# Reading a Nanobody Interface on the Silencing Factor RsfS

## The starting interface

The target is ribosomal silencing factor RsfS from Eubacteriales, a member of a protein family that binds the large ribosomal subunit and hinders subunit joining. The binder is a nanobody, a single antibody domain that reaches its target mainly through three loops, CDR1, CDR2 and CDR3. All structures and effects described here come from computer prediction; nobody has measured binding for these designs.

Residues are numbered sequentially along each chain shown, not by an antibody scheme.

Target sequence: METYKELALEIAEFIDDKKGEDIIILDLRGKSSLTDFFVIATGLNDRNTAAIAHHVEDMLEKKGIEIHHKEGHRAGEWVVLDYIDIIVHIFNEEKREYYSIERIWQDAERIEPQFAKVN

Starting nanobody: DVQLVESGGGSVQAGGSLRLSCAASGKTSSIYSMGWFRQAPGKEREGVAAGNLLTGITYYADSVKGRFTVSLDNAENTVYLQMNSLKPEDTALYYCAAIGRFSFELLDPDKYDYWGQGTQVTVSS

Computed backbone of the complex, before any changes:
């Protein structure tokens, strides 16, 4: 359970590495039977959105984590990476604002990503 | 497996309203989206209204926008279709259906894995 929370935080770091913005993590445990976490981010444009998604998939593959299903990766307007217990949503700015999917889960805990730490 | 049970069909005069329900049972933790389709005699099955249970996003056919409302109950794995201002051309067999994976194409019947038996809606002039 905590392992998937740590993985969601790592995915947020991978997104940040590729200039993803407005990154949030929603803890859906106890609220959804389908998944434990959403990771939601905004790409700078359609190409950046697709590049972020590709980077996340590559980095997770290197960790031995295979994707269950993906959608939207060619167009780059809204990319979904489904890892079963974590679902990653990467939008271009227009679609992030239009759909605002985090609003359905307003009662879910938001987990703050940490991208830099001082030793 | 997933079983879908529709209810709420019937006969109504033009301008009237009906509310359809569809409850999913079985392995419902695999249901990402639910939707309503209809088929009139001599016509192809067409998407009416659908929604994604994870994102809450809903989609409507142009012919029903403003008159029909789909709503989703994530906790009960149930989809509803409120049909207002009904017209004779809305007469059809209405099916509930569900998708077992994430999909953007919620009005495409070919994307749906599970289907109910259908409920008849008849609108008289």
């Amino acid at each position: 359970m905590e392992t998937y929370k740590e993985l969601a935080l790592e995915i947020a770091e991978f997104i940040d590495d590729k200039k993803g913005e407005d990154i949030i993590i929603l803890d859906l445990r106890g609220k959804s039977s389908l998944t434990d976490f959403f990771v939601i981010a905004t790409g700078l444009n359609d190409r950046n959105t697709a590049a972020i998604a590709h980077h996340v998939e590559d980095m997770l593959e290197k960790k031995g984590i295979e994707i269950h299903h993906k959608e939207g990766h060619r167009a780059g307007e809204w990319v979904v990476l489904d890892y079963i217990d974590i679902i990653v949503h990467i939008f271009n700015e227009e679609k992030r604002e239009y759909y605002s999917i985090e609003r359905i889960w307003q009662d879910a805990e938001r987990i703050e990503p940490q991208f830099a730490k001082v030793n | 497996d997933v079983q879908l049970v529709e209810s709420g069909g019937g006969s109504v005069q033009a301008g009237g309203s009906l509310r359809l329900s569809c409850a999913a049972s079985g392995k419902t933790s695999s249901i990402y989206s639910m939707g309503w389709f209809r088929q009139a005699p001599g016509k192809e099955r067409e998407g009416v209204a659908a929604g994604n249970l994870l994102t809450g996003i809903t989609y409507y056919a142009d012919s029903v926008k403003g008159r029909f409302t789909v709503s989703l109950d994530n906790a009960e794995n149930t989809v509803y279709l409120q049909m207002n201002s009904l017209k004779p051309e809305d007469t059809a067999l209405y099916y509930c259906a569900a998708i077992g994976r994430f999909s953007f194409e919620l009005l495409d019947p070919d994307k749906y894995d599970y289907w109910g038996q259908g409920t008849q809606v008849t609108v008289s002039s």

The nanobody sits over a largely hydrophobic surface with polar edges. From CDR3, binder Phe102 lies against target Trp78, Val80 and His89, while binder Phe104 covers Trp78, Val80, Glu71 and Gly72. From CDR2, binder Leu54 reaches target Leu34 and Phe38, and Thr55 and Ile57 both touch Trp78, with Ile101 and Tyr99 alongside. From CDR1, binder Tyr32 contacts target Leu34 and hydrogen-bonds to Asp82.

Each mutant below is built on the reference, meaning the best design so far, and compared with it. At first the reference is the starting design.

## The hydrophobic contacts of CDR3 and CDR2

The first mutation is Phe104 to Lys, in CDR3. The phenylalanine ring covers target Trp78 and Val80 and borders Glu71 and Gly72. The mutant is predicted to weaken binding severely, so the reference stays. The model no longer places residue 104 with confidence. Probably a flexible, charged chain cannot replace an aromatic ring against tryptophan and valine, even with an acidic residue nearby.

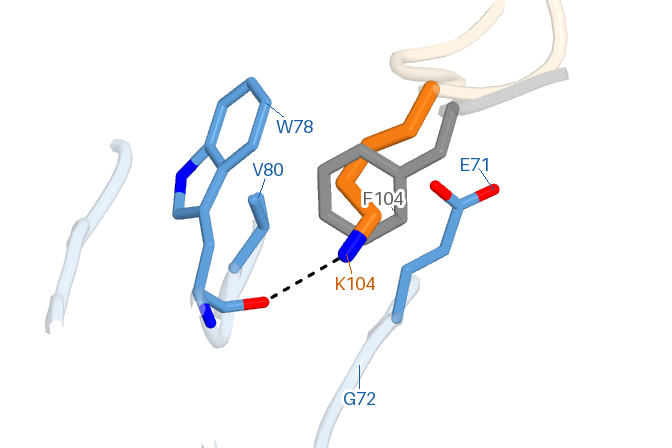
Binder Phe104 to Lys, with the old side chain in gray, the new one in orange and target residues Glu71, Gly72, Trp78 and Val80 in blue. Only one of the repeated predictions is pictured each time, with dashes for its possible hydrogen bonds; the discussion ignores those that don't recur across predictions.

The next mutation is Leu54 to Arg, in CDR2. Leu54 nestles against target Leu34 and Phe38, and its backbone hydrogen-bonds to Trp105. This mutant ranks far lower than the reference, which is kept. Again the new side chain has no reliable predicted position. The likely problem is the cost of bringing a positive charge into a greasy contact.

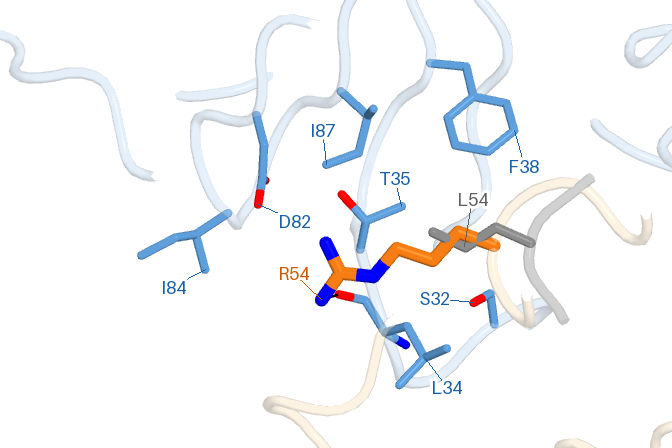
Binder Leu54 to Arg near target Leu34, Phe38 and Asp82.

## The CDR1 edge and the CDR3 ring contacts

Two mutations now come together: Ser29 to His in CDR1 and Arg101 to Phe in CDR3. Both original residues make only marginal contact, Ser29 with target Ser33 and Leu34, and Arg101 with His69. The pair is expected to reduce affinity, and the reference is unchanged. Yet contacts are gained: His29 hydrogen-bonds to the backbone of target Ser33, Phe101 rests on His69, and binder Tyr32 now reaches Ile87. The contacts do not explain the loss, and the pair does not show which mutation causes it.

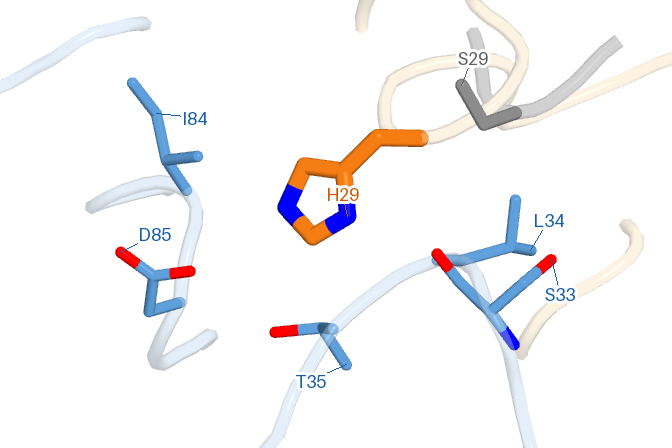
Binder Ser29 to His near target Ser33 and Leu34.

Phe102 to Tyr is a small change, adding one hydroxyl to a ring that touches target Trp78, Val80 and His89. There is a predicted loss of affinity, and the reference holds. Tyr102 keeps all of those contacts, as well as the backbone hydrogen bond to His69, but binder Thr55 loses its touch on Trp78. Perhaps the added polar group is poorly accommodated in this mostly hydrophobic spot.

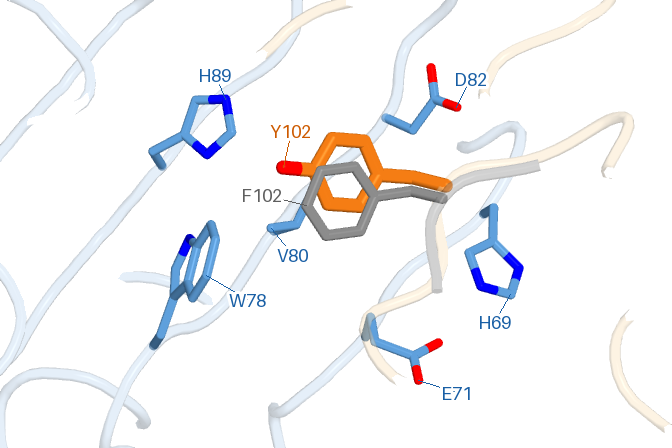
Binder Phe102 to Tyr near target His69, Trp78, Val80 and His89.

The following mutant joins Ser30 to Val in CDR1 with Phe104 to Arg in CDR3. Ser30 only grazes target Leu34; Phe104 has the broad contact already described. The double mutant ranks lower, and the reference remains in place. Val30 changes little locally. Arg104 forms a salt bridge with target Glu71 and hydrogen-bonds to the backbone of Trp78, while still lying against Trp78 and Val80. Elsewhere, Tyr32 loses its contacts with Asp82, and Thr55 its contact with Trp78. One reading is that the new charge pairing does not repay the lost aromatic ring and these distant contacts, though the two mutations are not separated.

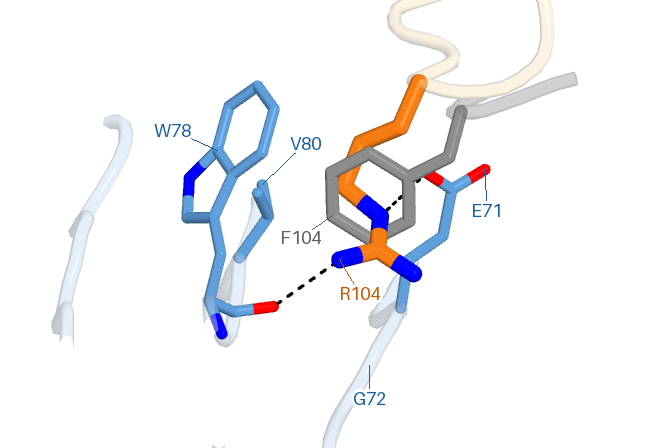
Binder Phe104 to Arg near target Glu71, Gly72, Trp78 and Val80.

## The middle of CDR2 and the paired phenylalanines

In CDR2, Thr55 to Ile is combined with Ile57 to Pro. Thr55 touches target Trp78 and Ile101, and Ile57 touches Trp78 and Tyr99. The pair brings a large predicted loss, leaving the reference as it was. Neither new side chain is confidently placed. Proline is a reasonable suspect because it restricts the backbone, but this mutant alone cannot assign the blame.

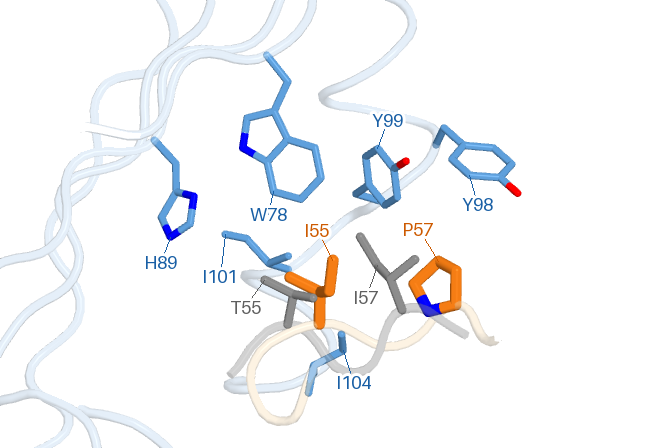
Binder Thr55 to Ile and Ile57 to Pro near target Trp78, Tyr99 and Ile101.

Next, both CDR3 phenylalanines change at once: Phe102 to Val and Phe104 to Trp. Together the original rings cover much of target Trp78 and Val80. The double mutant is predicted to weaken binding greatly, and the reference survives. The model gives no trustworthy placement for either residue. Loss of aromatic surface at 102 is one possible cause, but Trp104 could also contribute.

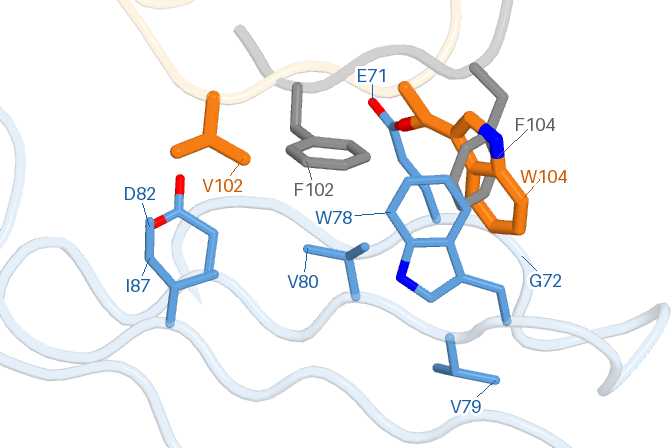
Binder Phe102 to Val and Phe104 to Trp near target Glu71, Trp78 and Val80.

Phe102 to Val is then tested alone, removing the ring that meets target Trp78, Val80 and His89. Affinity is expected to fall sharply, so the reference does not move. Val102, too, lacks a dependable predicted position. Valine is hydrophobic but small and not aromatic, so it probably covers too little of the surface. This single mutation is damaging by itself in the model, which leaves the effect of Trp104 unresolved.

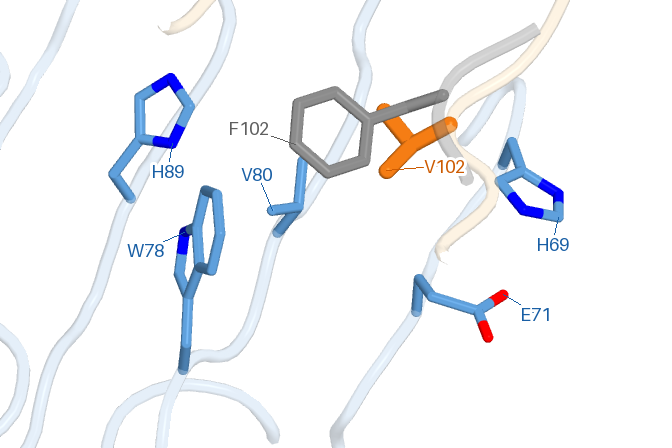
Binder Phe102 to Val near target Trp78, Val80 and His89.

Phe104 to Gly removes the neighboring side chain altogether, and with it the cover over target Trp78 and Val80. The mutant ranks far below the reference, which is retained. Position 104 is no longer modelled with confidence. Glycine offers no side chain to fill the space and also makes a loop more flexible, and either effect may matter.

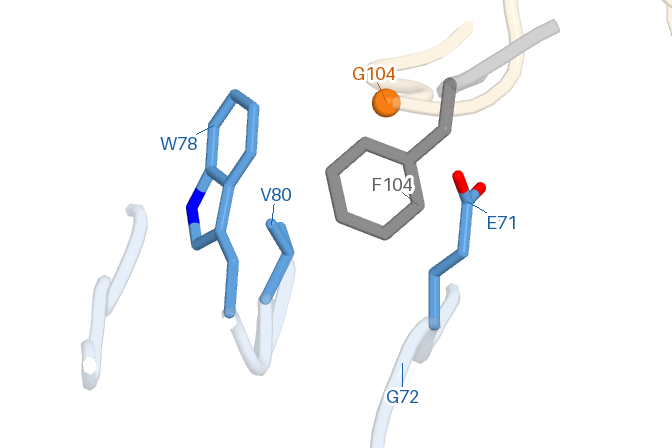
Binder Phe104 to Gly near target Glu71, Gly72, Trp78 and Val80.

## The outer contacts and position 104

Arg101 to Phe returns, now paired with Leu53 to Arg in CDR2. Leu53 barely reaches target Ile104 and Trp105, and Arg101 has only a slight contact with His69. The pair is predicted to strengthen binding by a large margin and becomes the new reference. Arg53 rests along target Leu34, and Phe101 lies against His69. Binder Tyr32 exchanges its Asp82 contacts for hydrogen bonds to the backbones of Leu34 and Ile84, Leu54 gains Thr35, and Thr55 loses Trp78. Fuller use of two weakly engaged positions may help, but the credit belongs to the pair.

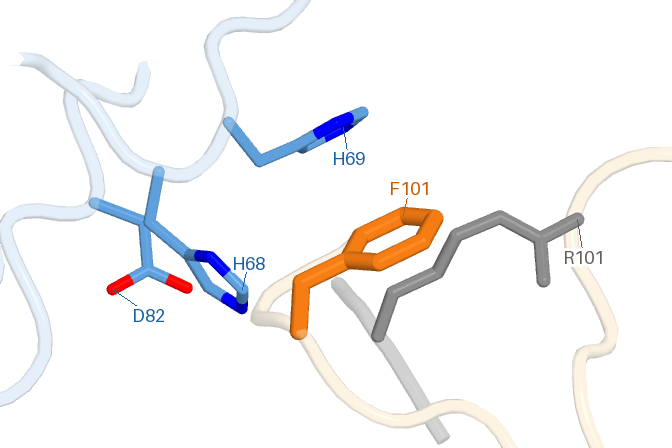
Binder Arg101 to Phe near target His68, His69 and Asp82.

On this new reference, Phe104 is cut back to Ala. The phenylalanine lies against target Glu71, Trp78 and Val80, and its backbone hydrogen-bonds to Glu71. A severe predicted loss follows, and the reference stands. Ala104 keeps the backbone hydrogen bond and some contact with Trp78, while Thr55 gains Phe38. The missing ring surface is the likely cost.

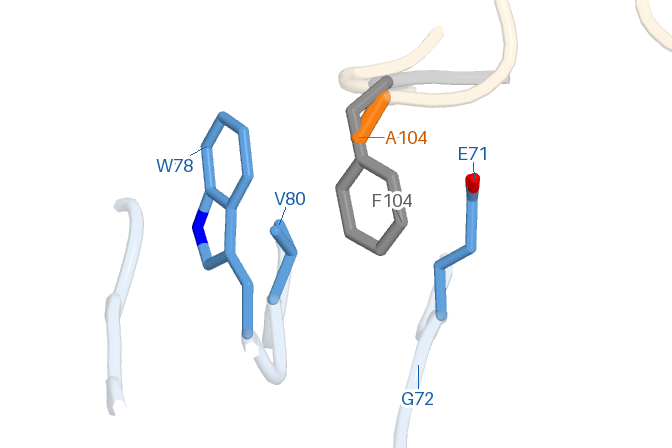
Binder Phe104 to Ala near target Glu71, Trp78 and Val80.

Thr55 to Ile comes back with a different partner, Phe104 to Tyr. In the reference, Thr55 touches only target Ile101, while Phe104 has the contacts just described. This double mutant is expected to enhance affinity and is carried forward as the reference. Ile55 reaches Phe38, Trp78, Ile101 and Ile104. Tyr104 retains its predecessor's contacts and its side chain adds a hydrogen bond to the backbone of Trp78. Added hydrophobic cover and a ring with a polar group both suit these surroundings, but their separate contributions are unknown.

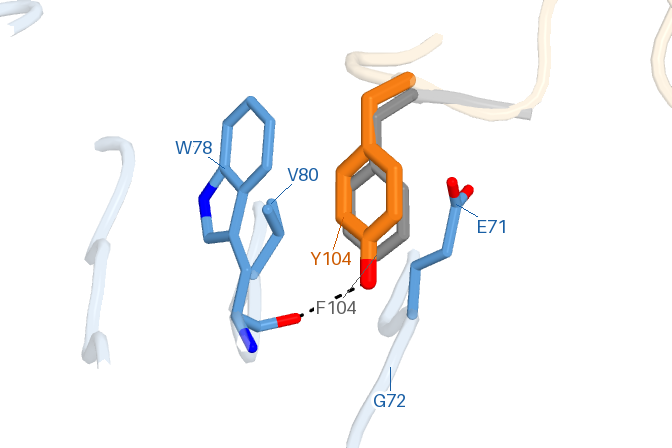
Binder Phe104 to Tyr near target Glu71, Gly72, Trp78 and Val80.

## CDR1 and CDR3 around Asp82

The next pair is Ile57 to Arg in CDR2 and Phe102 to Asn in CDR3. Ile57 now touches target Tyr99. Phe102 lies among Trp78, Val80, Asp82, Ile87 and His89, with a backbone hydrogen bond to Asp82. The model predicts a steep drop in affinity, and the reference is not replaced. Neither new residue has a reliable pose. Small, polar asparagine is a poor substitute for a ring here, though Arg57 may share the responsibility.

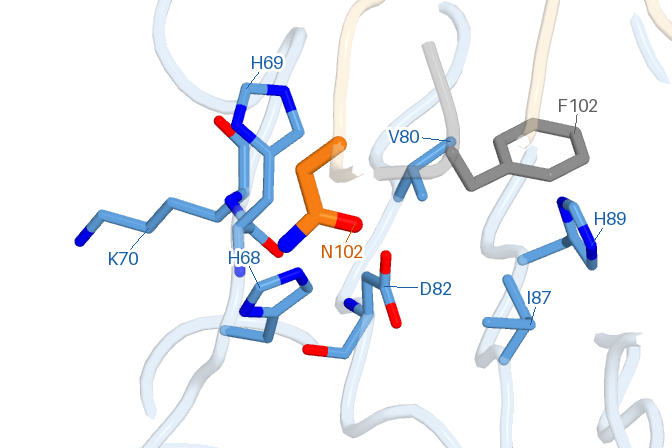
Binder Phe102 to Asn, laid onto the earlier design's pose, near target Val80, Asp82, Ile87 and His89.

Tyr32 to Glu in CDR1 is joined by Phe102 to Lys in CDR3. Tyr32 hydrogen-bonds to the backbones of target Leu34 and Ile84; Phe102 fills the hydrophobic area beside them. The mutant ranks far lower, so the reference persists. Neither replacement is placed convincingly. Glu32 brings negative charge toward acidic Asp82, and Lys102 puts a charge where a ring had been; either or both could be harmful.

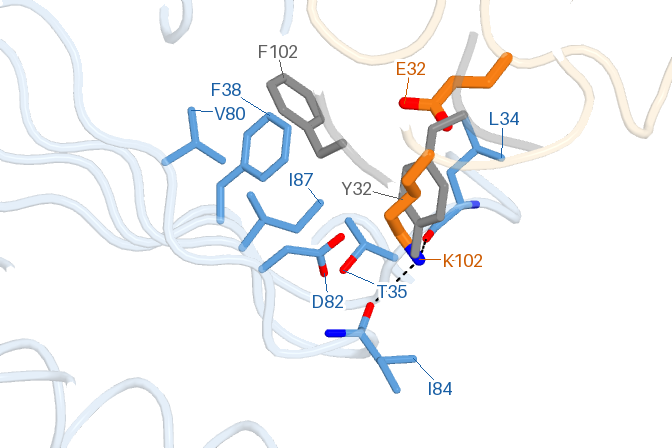
Binder Tyr32 to Glu and Phe102 to Lys near target Leu34, Val80, Asp82 and Ile84.

The last mutation is Tyr32 to Lys, made alone, again replacing the side chain that bonds to the backbones of target Leu34 and Ile84. It gives a predicted gain, and this mutant becomes the reference. Lys32 keeps contact with Leu34 but loses both hydrogen bonds, so the listed contacts do not account for the improvement. A general attraction between its positive charge and nearby acidic Asp82 is possible.

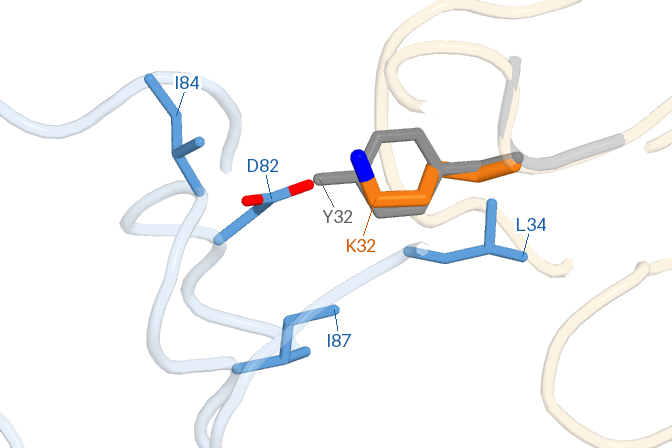
Binder Tyr32 to Lys near target Leu34, Asp82, Ile84 and Ile87.

This final reference is the best design overall, with a large predicted gain over the start and a confidently modelled interface. It carries Lys32, Arg53, Ile55, Phe101 and Tyr104.

Final nanobody: DVQLVESGGGSVQAGGSLRLSCAASGKTSSIKSMGWFRQAPGKEREGVAAGNRLIGITYYADSVKGRFTVSLDNAENTVYLQMNSLKPEDTALYYCAAIGFFSYELLDPDKYDYWGQGTQVTVSS

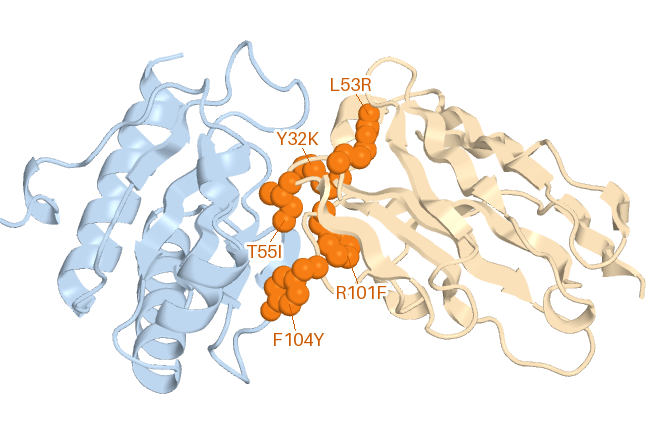
The whole final complex, with the target in pale blue, the binder in pale orange and the side chains that differ from the start as orange spheres.

## What this target wants from a binder

The predictions favor an aromatic pair in CDR3 at the center of the interface. Position 102 favors phenylalanine, facing target Trp78, Val80, Ile87 and His89: tyrosine ranks lower, valine alone much lower, and asparagine and lysine fail in combinations. Position 104 needs a ring over Trp78 and Val80. Phenylalanine serves well, and tyrosine appears in a better-ranked pair, while lysine, glycine and alanine each cause large predicted losses. Arginine does poorly in a pair despite its salt bridge with Glu71, and tryptophan remains untested on its own.

In CDR2, position 54 favors leucine against target Leu34 and Phe38, and arginine there is best avoided. Isoleucine at 55 can reach a broad hydrophobic area, but its outcome depends on its partner mutation. Position 57 is safest left as isoleucine, since proline and arginine appear only in poorly ranked pairs.

At the edges, Arg53 and Phe101 are favored together, without proof that either suffices alone. At position 32, lysine ranks above tyrosine; glutamate is a doubtful choice near Asp82, although it was tried only alongside a change at 102. The broad lesson is to keep the center hydrophobic and aromatic, and to place positive charge at the rim.